Refining a minibinder against a YwqK family antitoxin

The target was a YwqK family antitoxin from a toxin-antitoxin system of Morganella morganii, or possibly one domain of it. Its binding site was a surface of strands rich in aromatic and aliphatic side chains, bordered by polar residues, loops and a short helical segment.

Target sequence: MSSGPEISLKNFQSMEGTELQVPPVPAGTKDGEYLRHYNDGTIRFKSRVKNGCYDRYIYAYYGGGRPQMTMPLKNCKVNGVVKNYLQNGNLKSEITVRDGRLYGPFKYYHDSASNGVYIQGTMENGAFTGTVKQFDTAGKLVSEGKVTNGRMQILK

Starting minibinder, 66 residues: MEYKEFKKKFEEQKKLIKELKKEKSIIGIFKILVKIPQTEINKLFLDPKDYEKSSKELKEFLKELK

Computed backbone of the complex, before any changes:
Amino acid sequence: MSSGPEISLKNFQSMEGTELQVPPVPAGTKDGEYLRHYNDGTIRFKSRVKNGCYDRYIYAYYGGGRPQMTMPLKNCKVNGVVKNYLQNGNLKSEITVRDGRLYGPFKYYHDSASNGVYIQGTMENGAFTGTVKQFDTAGKLVSEGKVTNGRMQILK
Amino acid sequence: MEYKEFKKKFEEQKKLIKELKKEKSIIGIFKILVKIPQTEINKLFLDPKDYEKSSKELKEFLKELK
Repeated sequence: MSSGPEISLKNFQSMEGTELQVPPVPAGTKDGEYLRHYNDGTIRFKSRVKNGCYDRYIYAYYGGGRPQMTMPLKNCKVNGVVKNYLQNGNLKSEITVRDGRLYGPFKYYHDSASNGVYIQGTMENGAFTGTVKQFDTAGKLVSEGKVTNGRMQILK
Repeated sequence: MEYKEFKKKFEEQKKLIKELKKEKSIIGIFKILVKIPQTEINKLFLDPKDYEKSSKELKEFLKELK
């Protein structure tokens, strides 16, 4: 009976691949600039509407005006690098999306003073590919996995 | 987005994430992290009061996963 370090990606892959969904534009919204505000009047959400969907970008802000999320759009779908921020202005994550699906670099950062990479990997059509690495707050590699032929081998 | 709809999706997401956490590896962590983006997106579409509430709920849930 096998007791090797490899982990089958069968269940892993079945849980991935989902297209990111953007909630619809409210019915009756006109084309052009689209803004939503906090109660104090500062901008919370900025986009454009064209032909019934959000166009080119969605920008979201914390109270106080610092960025919370920047989300590129193309053809009514997420397309580009989605950036999420902490309230202090540091990055929380950078997620590459193509045609609504995770595709390319995928990074999450420590919520700490160092703000170094916590975990990173690469996606292709919503599935992990290549190497996935996890780092501690000092930037030391603490875990690593490699995807080969639909199987992930834990290297550290 | 109405809070009721957000909450339904969030509860389904939490259920899935708890199952994924049973896998005690970098794979389990990664599976969880790829599911969080949809919840973060959904929160942006709530009214301000519901956004604050939902942000607190998500933060508390993520702490429970430690």

All structures and binding effects here were computed rather than measured, and may be mistaken.

The binder's second helix lay along the site, from I26 and F30 at one end to I41, L44 and F45 at the other. Each mutant was made from, and compared with, the best design so far, called the baseline. Because replacements came in groups, explanations for individual residues are inferences.

The first mutant, I29L with P37Q, raised predicted binding. Binder I29 had rested on target I119, whereas leucine also reached Y118 and Q134. Glutamine kept the proline's contact with target I95, touched L20 and hydrogen-bonded to N84. Removing a proline may also have steadied the helix. This mutant became the baseline.

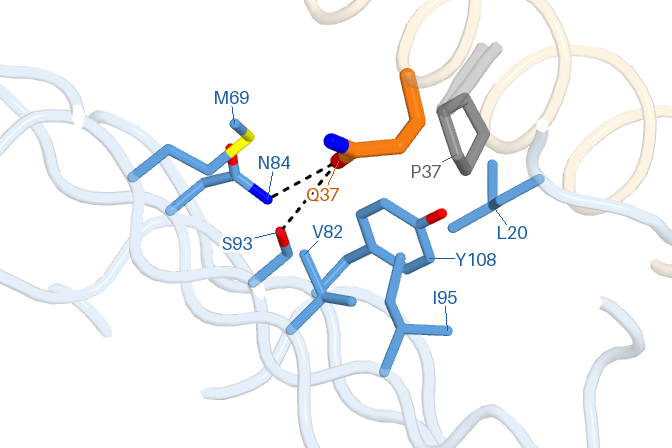
P37Q near target N84 and I95, with the old side chain gray, the new one orange and target residues blue. Dashes in these pictures mark polar contacts in a single prediction; the text counts only contacts that most of the models share.

For L29D, K31Q and Q37Y, the prediction was that binding went down. Aspartate hydrogen-bonded to target Q134 but gave up leucine's packing against Y118 and I119. Binder Q31 lost a hydrogen bond to the target F12 backbone, and Y37 lost the one to target N84. Their broader packing apparently could not compensate, and the baseline stood.

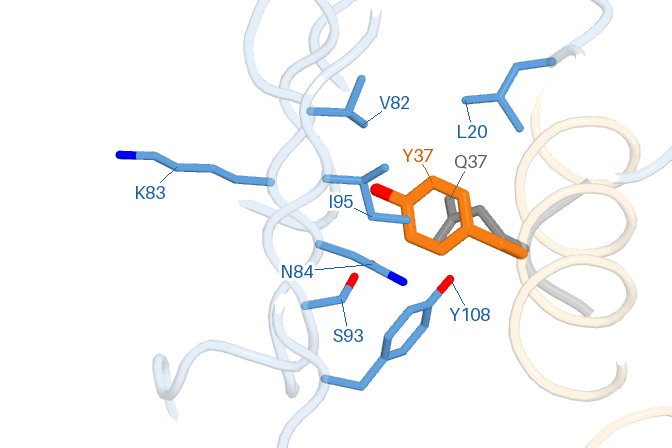
Q37Y among target V82, N84, I95 and Y108.

Calculations indicated that N42M with Y51D strongly disfavored complex formation. Binder position 42 made little contact before or after. In the third helix, aspartate replaced tyrosine's packing against target R44 with a salt bridge, and the binder shifted on the site. The charge pair may have been a poor substitute for a broad ring, and neither replacement was kept.

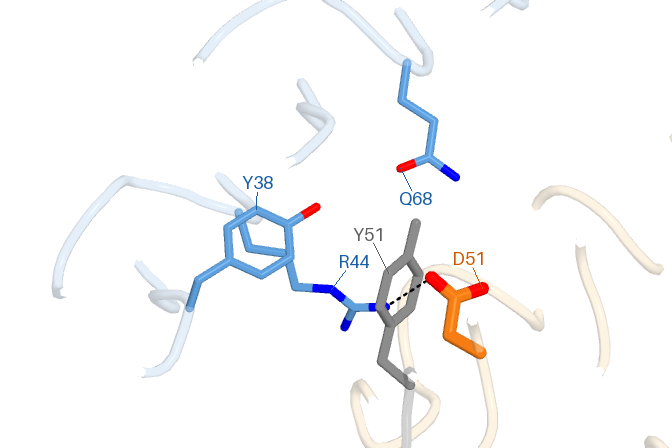
Y51D beside target Y38, R44 and Q68.

The computed outcome of L44E with F45Y was a greatly destabilized complex. Binder L44 had packed against target F45, A60 and M69, and binder F45 against a patch including target P23, Y54 and I58. The mutant could not be placed reliably, so its contacts were unknown. Burying a charge and a hydroxyl there was plausibly costly, and the pair was dropped.

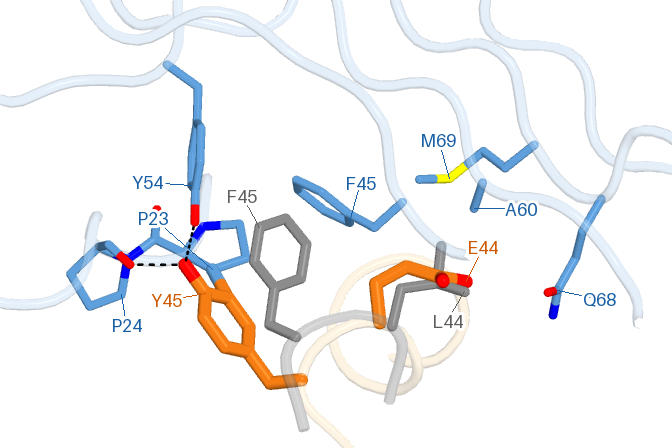
L44E and F45Y near target F45, Y54, A60 and M69.

When Q38D with E40R was set against the baseline, predicted binding favored the baseline by a wide margin. Binder Q38 had hydrogen-bonded to the target Q21 backbone, while E40 lay near target K92. No dependable arrangement emerged for this mutant, but aspartate may have been unable to keep that bond, and arginine may have repelled the lysine.

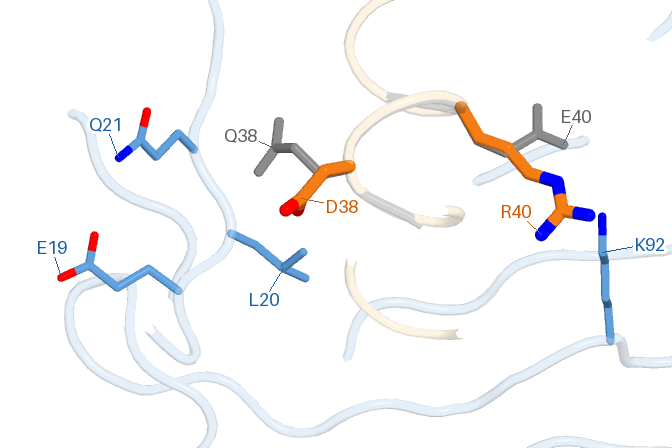
Q38D and E40R laid onto the earlier design's pose, near target Q21 and K92.

Within the binder, L29K, V34F and Q37L left predicted affinity about the same. Lysine still lay against target I119 and Q134 and hydrogen-bonded to Y118. Phenylalanine reached target M15, T18, L20 and L102, where valine had made only glancing contact, but binder L37 lost the hydrogen bond to target N84. Gains and losses may have cancelled, and the baseline was retained.

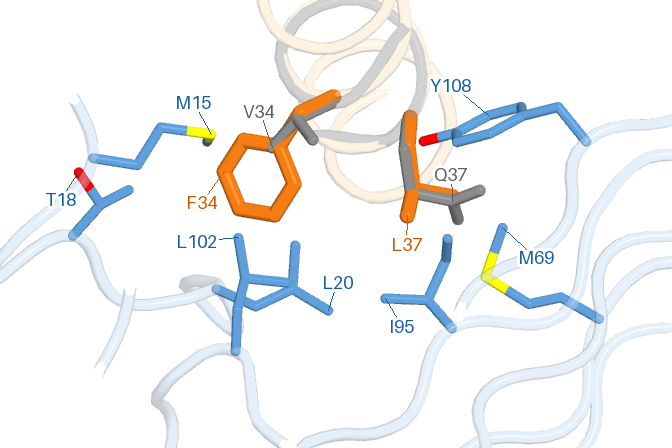
V34F and Q37L among target M15, L20, I95 and L102.

Together, K31F, V34L and K43S raised modelled binding. Binder position 31 exchanged its contacts with target F12 for packing against T18 and F128. Leucine settled against target L102, which valine had only grazed, and binder S43 made a backbone hydrogen bond to target R44. Better coverage of nonpolar surface probably helped, and all three replacements entered the baseline.

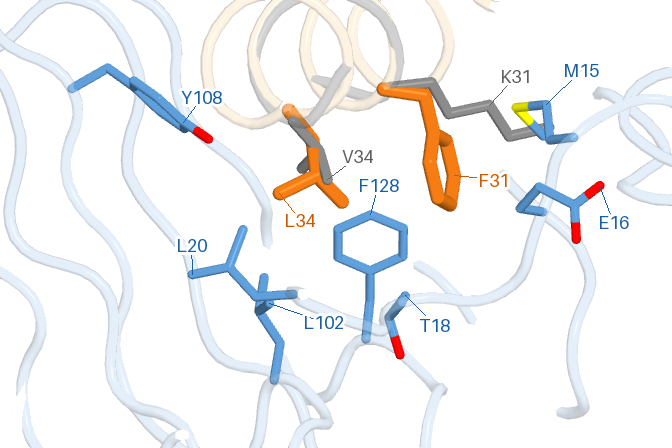
K31F and V34L near target T18, L102 and F128.

For E23S, L34Y and S54A, the prediction was that binding went up. Tyrosine kept leucine's contact with target L102, added L20 and hydrogen-bonded to the T18 backbone. Binder S23, in the first helix, largely withdrew from target F12, and binder position 54 had no lasting contact either way. A ring with a polar tip seemed well suited to this edge of the site, though its effect was not isolated. All three were carried forward.

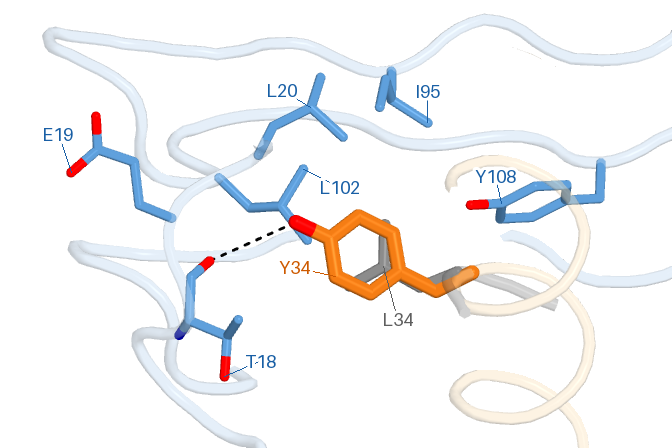
L34Y beside target T18, L20 and L102.

Calculations indicated that K9D, L29I and Y34V disfavored complex formation. Binder position 9 stayed clear of the target, while the other two returned to their starting residues. Isoleucine lost target I119 and Q134, and valine lost target L20 and the bond to T18. This supported the value of at least one of the earlier replacements, and both stayed.

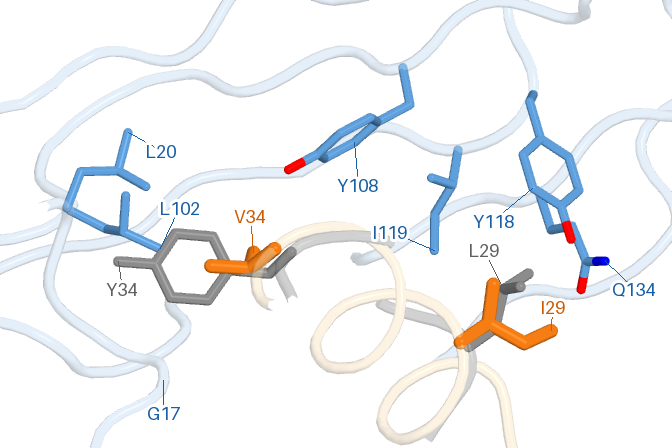
Y34V and L29I with target L20, L102, Y118 and I119.

The modelled outcome of L33V with F45Q was a less stable complex. Valine preserved leucine's contacts with target Y108 and Y118. Glutamine hydrogen-bonded to target Y34 and Y54 but lost the ring's packing against V22 and I58. New polar bonds apparently did not repay the lost nonpolar burial, and the mutant was set aside.

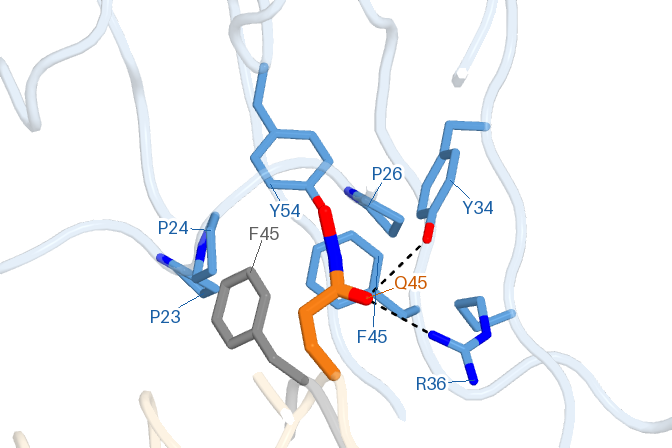
Binder F45Q among target P23, Y34, F45 and Y54.

Between the L29Y, F30M and I41A mutant and the baseline, the advantage in predicted binding went to the baseline. Tyrosine only brushed target Y118 and I119, where leucine had packed. Methionine gained target I119 but lost L102, Y108 and F128, while alanine kept target M69 but lost L20 and M71. Thinner packing along the helix was the likely cause.

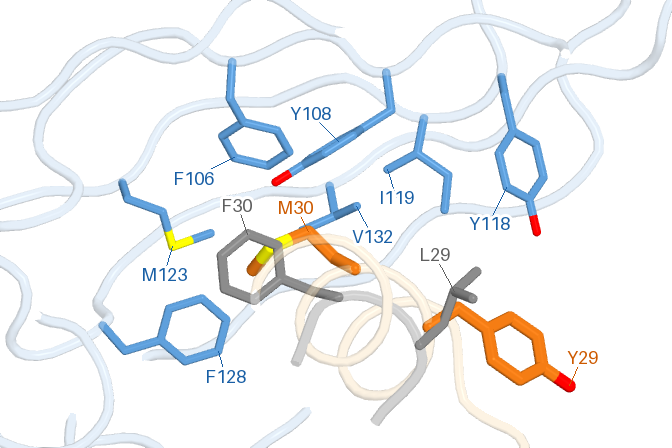
F30M and L29Y near target F106, Y118, I119 and M123.

Within the binder, F30I with Y51N decreased expected affinity. Isoleucine kept target F106 and F128 but traded L102, Y108 and M123 for I119 and V132. Asparagine still touched target R44 but lacked tyrosine's hydrogen bond to Q68. The loss of either ring could have been responsible, and the baseline kept both.

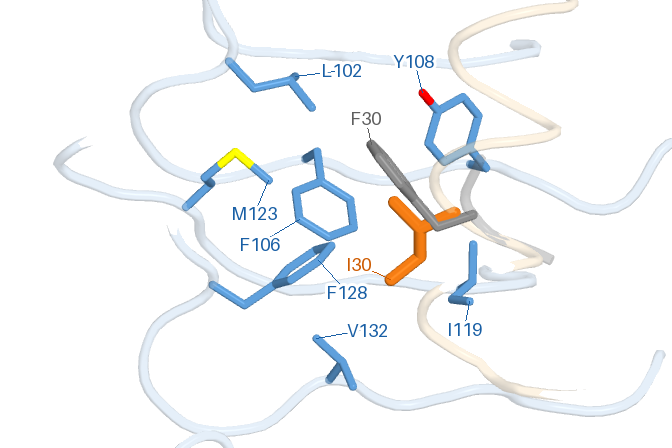
F30I among target F106, I119, F128 and V132.

The combination of F31M, L46Q and D47R sharply lowered predicted binding. Methionine retained target M15 but lost phenylalanine's contacts with F12, E16 and F128. In the loop after the second helix, binder Q46 kept the backbone hydrogen bond to target R36 and added one to R44. Binder R47 placed a positive charge near those same arginines, so repulsion may have compounded the lost packing. The mutant was discarded.

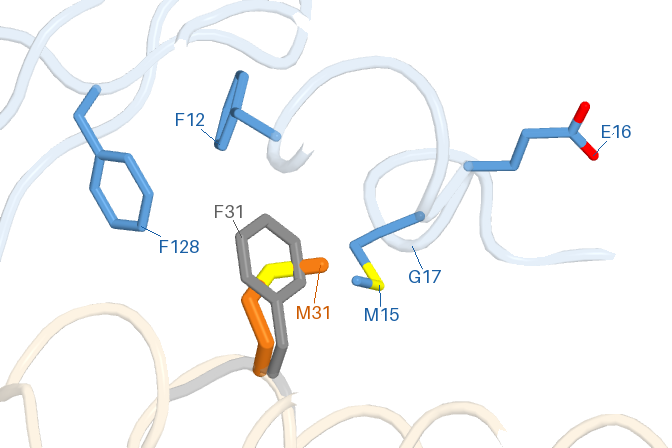
F31M near target F12, M15, E16 and F128.

For L33F, Q38L and L46W, the prediction was that binding fell steeply. Phenylalanine added target I119 to leucine's contacts. However, binder L38 lost the hydrogen bond to the target Q21 backbone, and binder W46 lost the backbone bond to target R36, scarcely reaching R44 instead. Nonpolar bulk seemed a poor exchange for these polar anchors, and the baseline was unchanged.

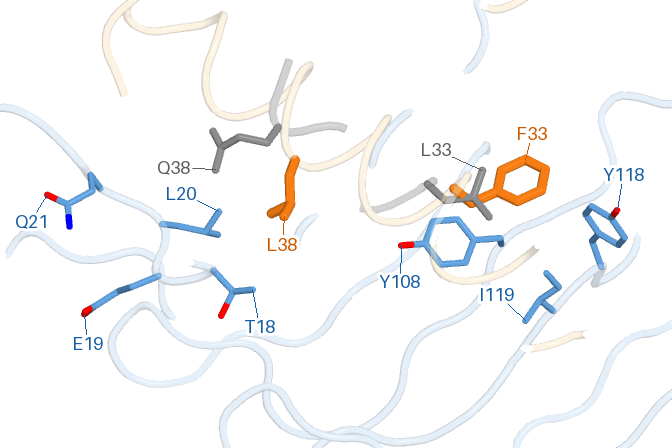
L33F and Q38L with target L20, Q21, Y108 and Y118.

Calculations indicated that Y34I with Q38H disfavored complex formation. Isoleucine stayed against target L102 and made a backbone hydrogen bond to Y108, while histidine rested on target L20. The bonds to the target backbone at T18 and Q21 both disappeared, which probably loosened the hold on that loop. Neither replacement was adopted.

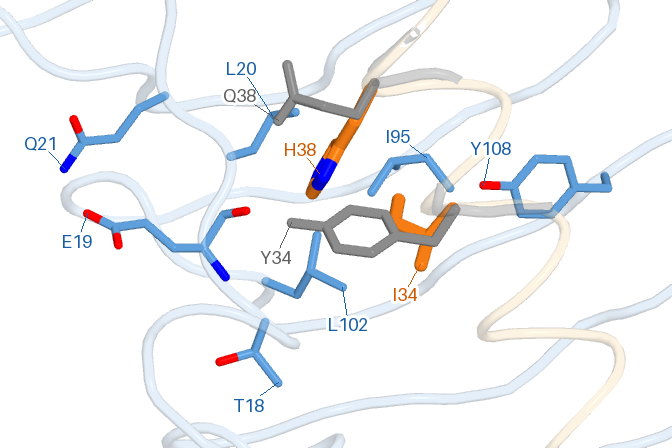
Y34I and Q38H beside target T18, L20, Q21 and L102.

The computed outcome of I27V, F30H and F31A was a complex of about the same stability. Valine kept isoleucine's contacts with target L9, F12, F128 and M152. Histidine preserved most of the packing at binder position 30 and hydrogen-bonded to target E16, while alanine retained only E16 of the former ring's partners. That bond, and another from binder K35 to the target M15 backbone, may have offset the lost surface. The baseline remained in place.

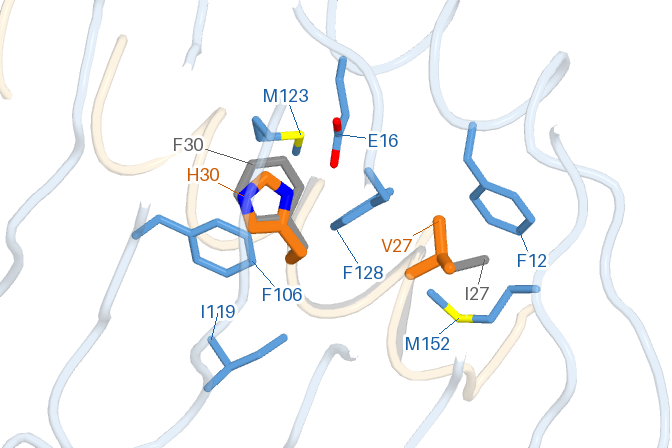
F30H and I27V among target F12, E16, F106 and F128.

When binder L20I with E40K was compared with the baseline, predicted binding favored the baseline. In the first helix, isoleucine kept target M15 but lost F12. Binder E40 formed a salt bridge with target K92 in this baseline, and lysine abolished it. Binder Q37 also lost hydrogen bonds to target N84 and S93, suggesting that the charge reversal disturbed neighboring polar contacts.

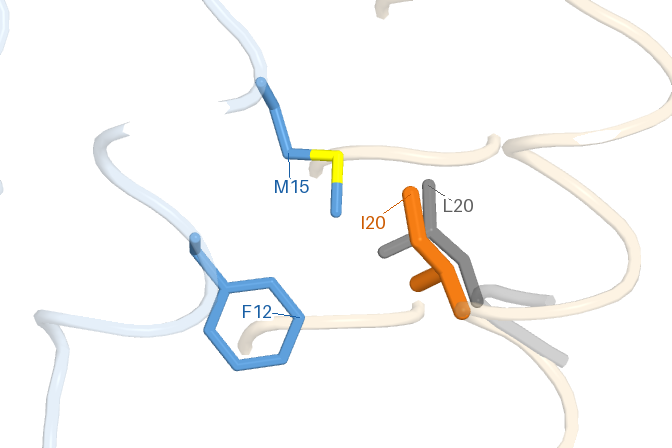
Binder L20I beside target F12 and M15.

Within the binder, L29F with F30H greatly decreased predicted affinity. Phenylalanine kept target Q134 but lost leucine's packing against Y118 and I119. Histidine lost target L102 and M123 and this time made no bond to E16. Since histidine had been tolerated earlier, the cost may have come from the ring at position 29 or from histidine's different neighbors. The pair was not kept.

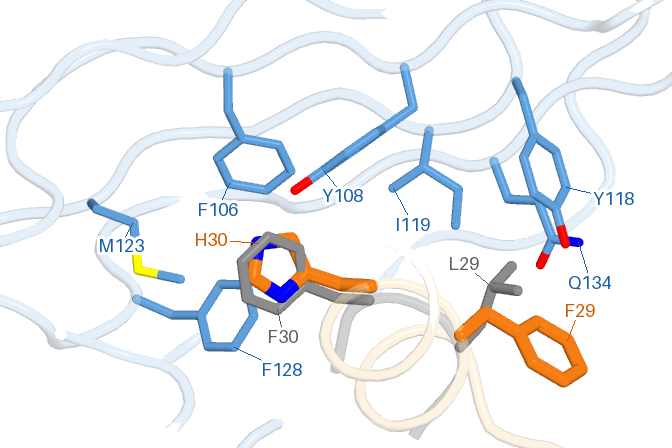
F30H and L29F near target F106, Y108, F128 and Q134.

The best design overall carried E23S, I29L, K31F, V34Y, P37Q, K43S and S54A. It was predicted to bind far better than the starting design, and its interface was modelled with confidence.

Final sequence: MEYKEFKKKFEEQKKLIKELKKSKSIIGLFFILYKIQQTEINSLFLDPKDYEKASKELKEFLKELK

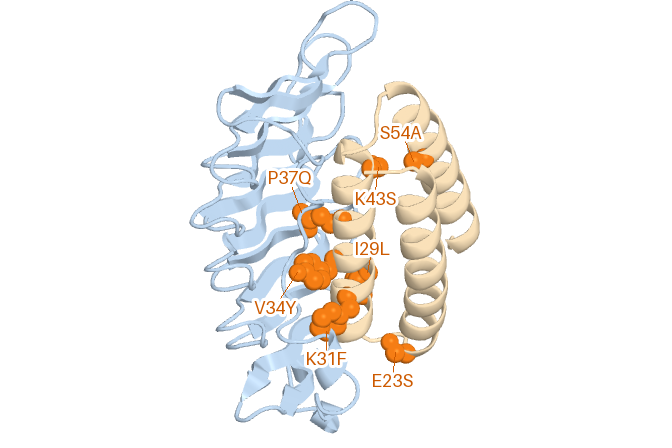
The final complex, with the target pale blue, the binder pale orange and side chains that differ from the start as orange spheres.

The predictions favored a binder whose second helix presented a closely fitted nonpolar face, formed by I26, I27, L29, F30, F31, L33, I41, L44 and F45. Leucine appeared to suit position 29 better than an aromatic ring or aspartate, although lysine was tolerated in one combination. Phenylalanine was favored at 30, 31 and 45, with the exception that H30 and A31 together broke even alongside V27. Around this face, the models favored polar groups matched to particular partners: binder Y34 and Q38 to the target backbone at T18 and Q21, binder Q37 to target N84, S93 and Y108, binder E40 to target K92, and binder Y51 to target Q68.

The predictions disfavored mutants that put positive charge near target K92, R36 or R44, made binder positions 44 and 45 more polar, shrank positions 41 or 51, or gave up the hydrogen bonds at 34 and 38. Added bulk alone was not enough, and the favored side chains covered the target's nonpolar surface while preserving the polar contacts along its edge.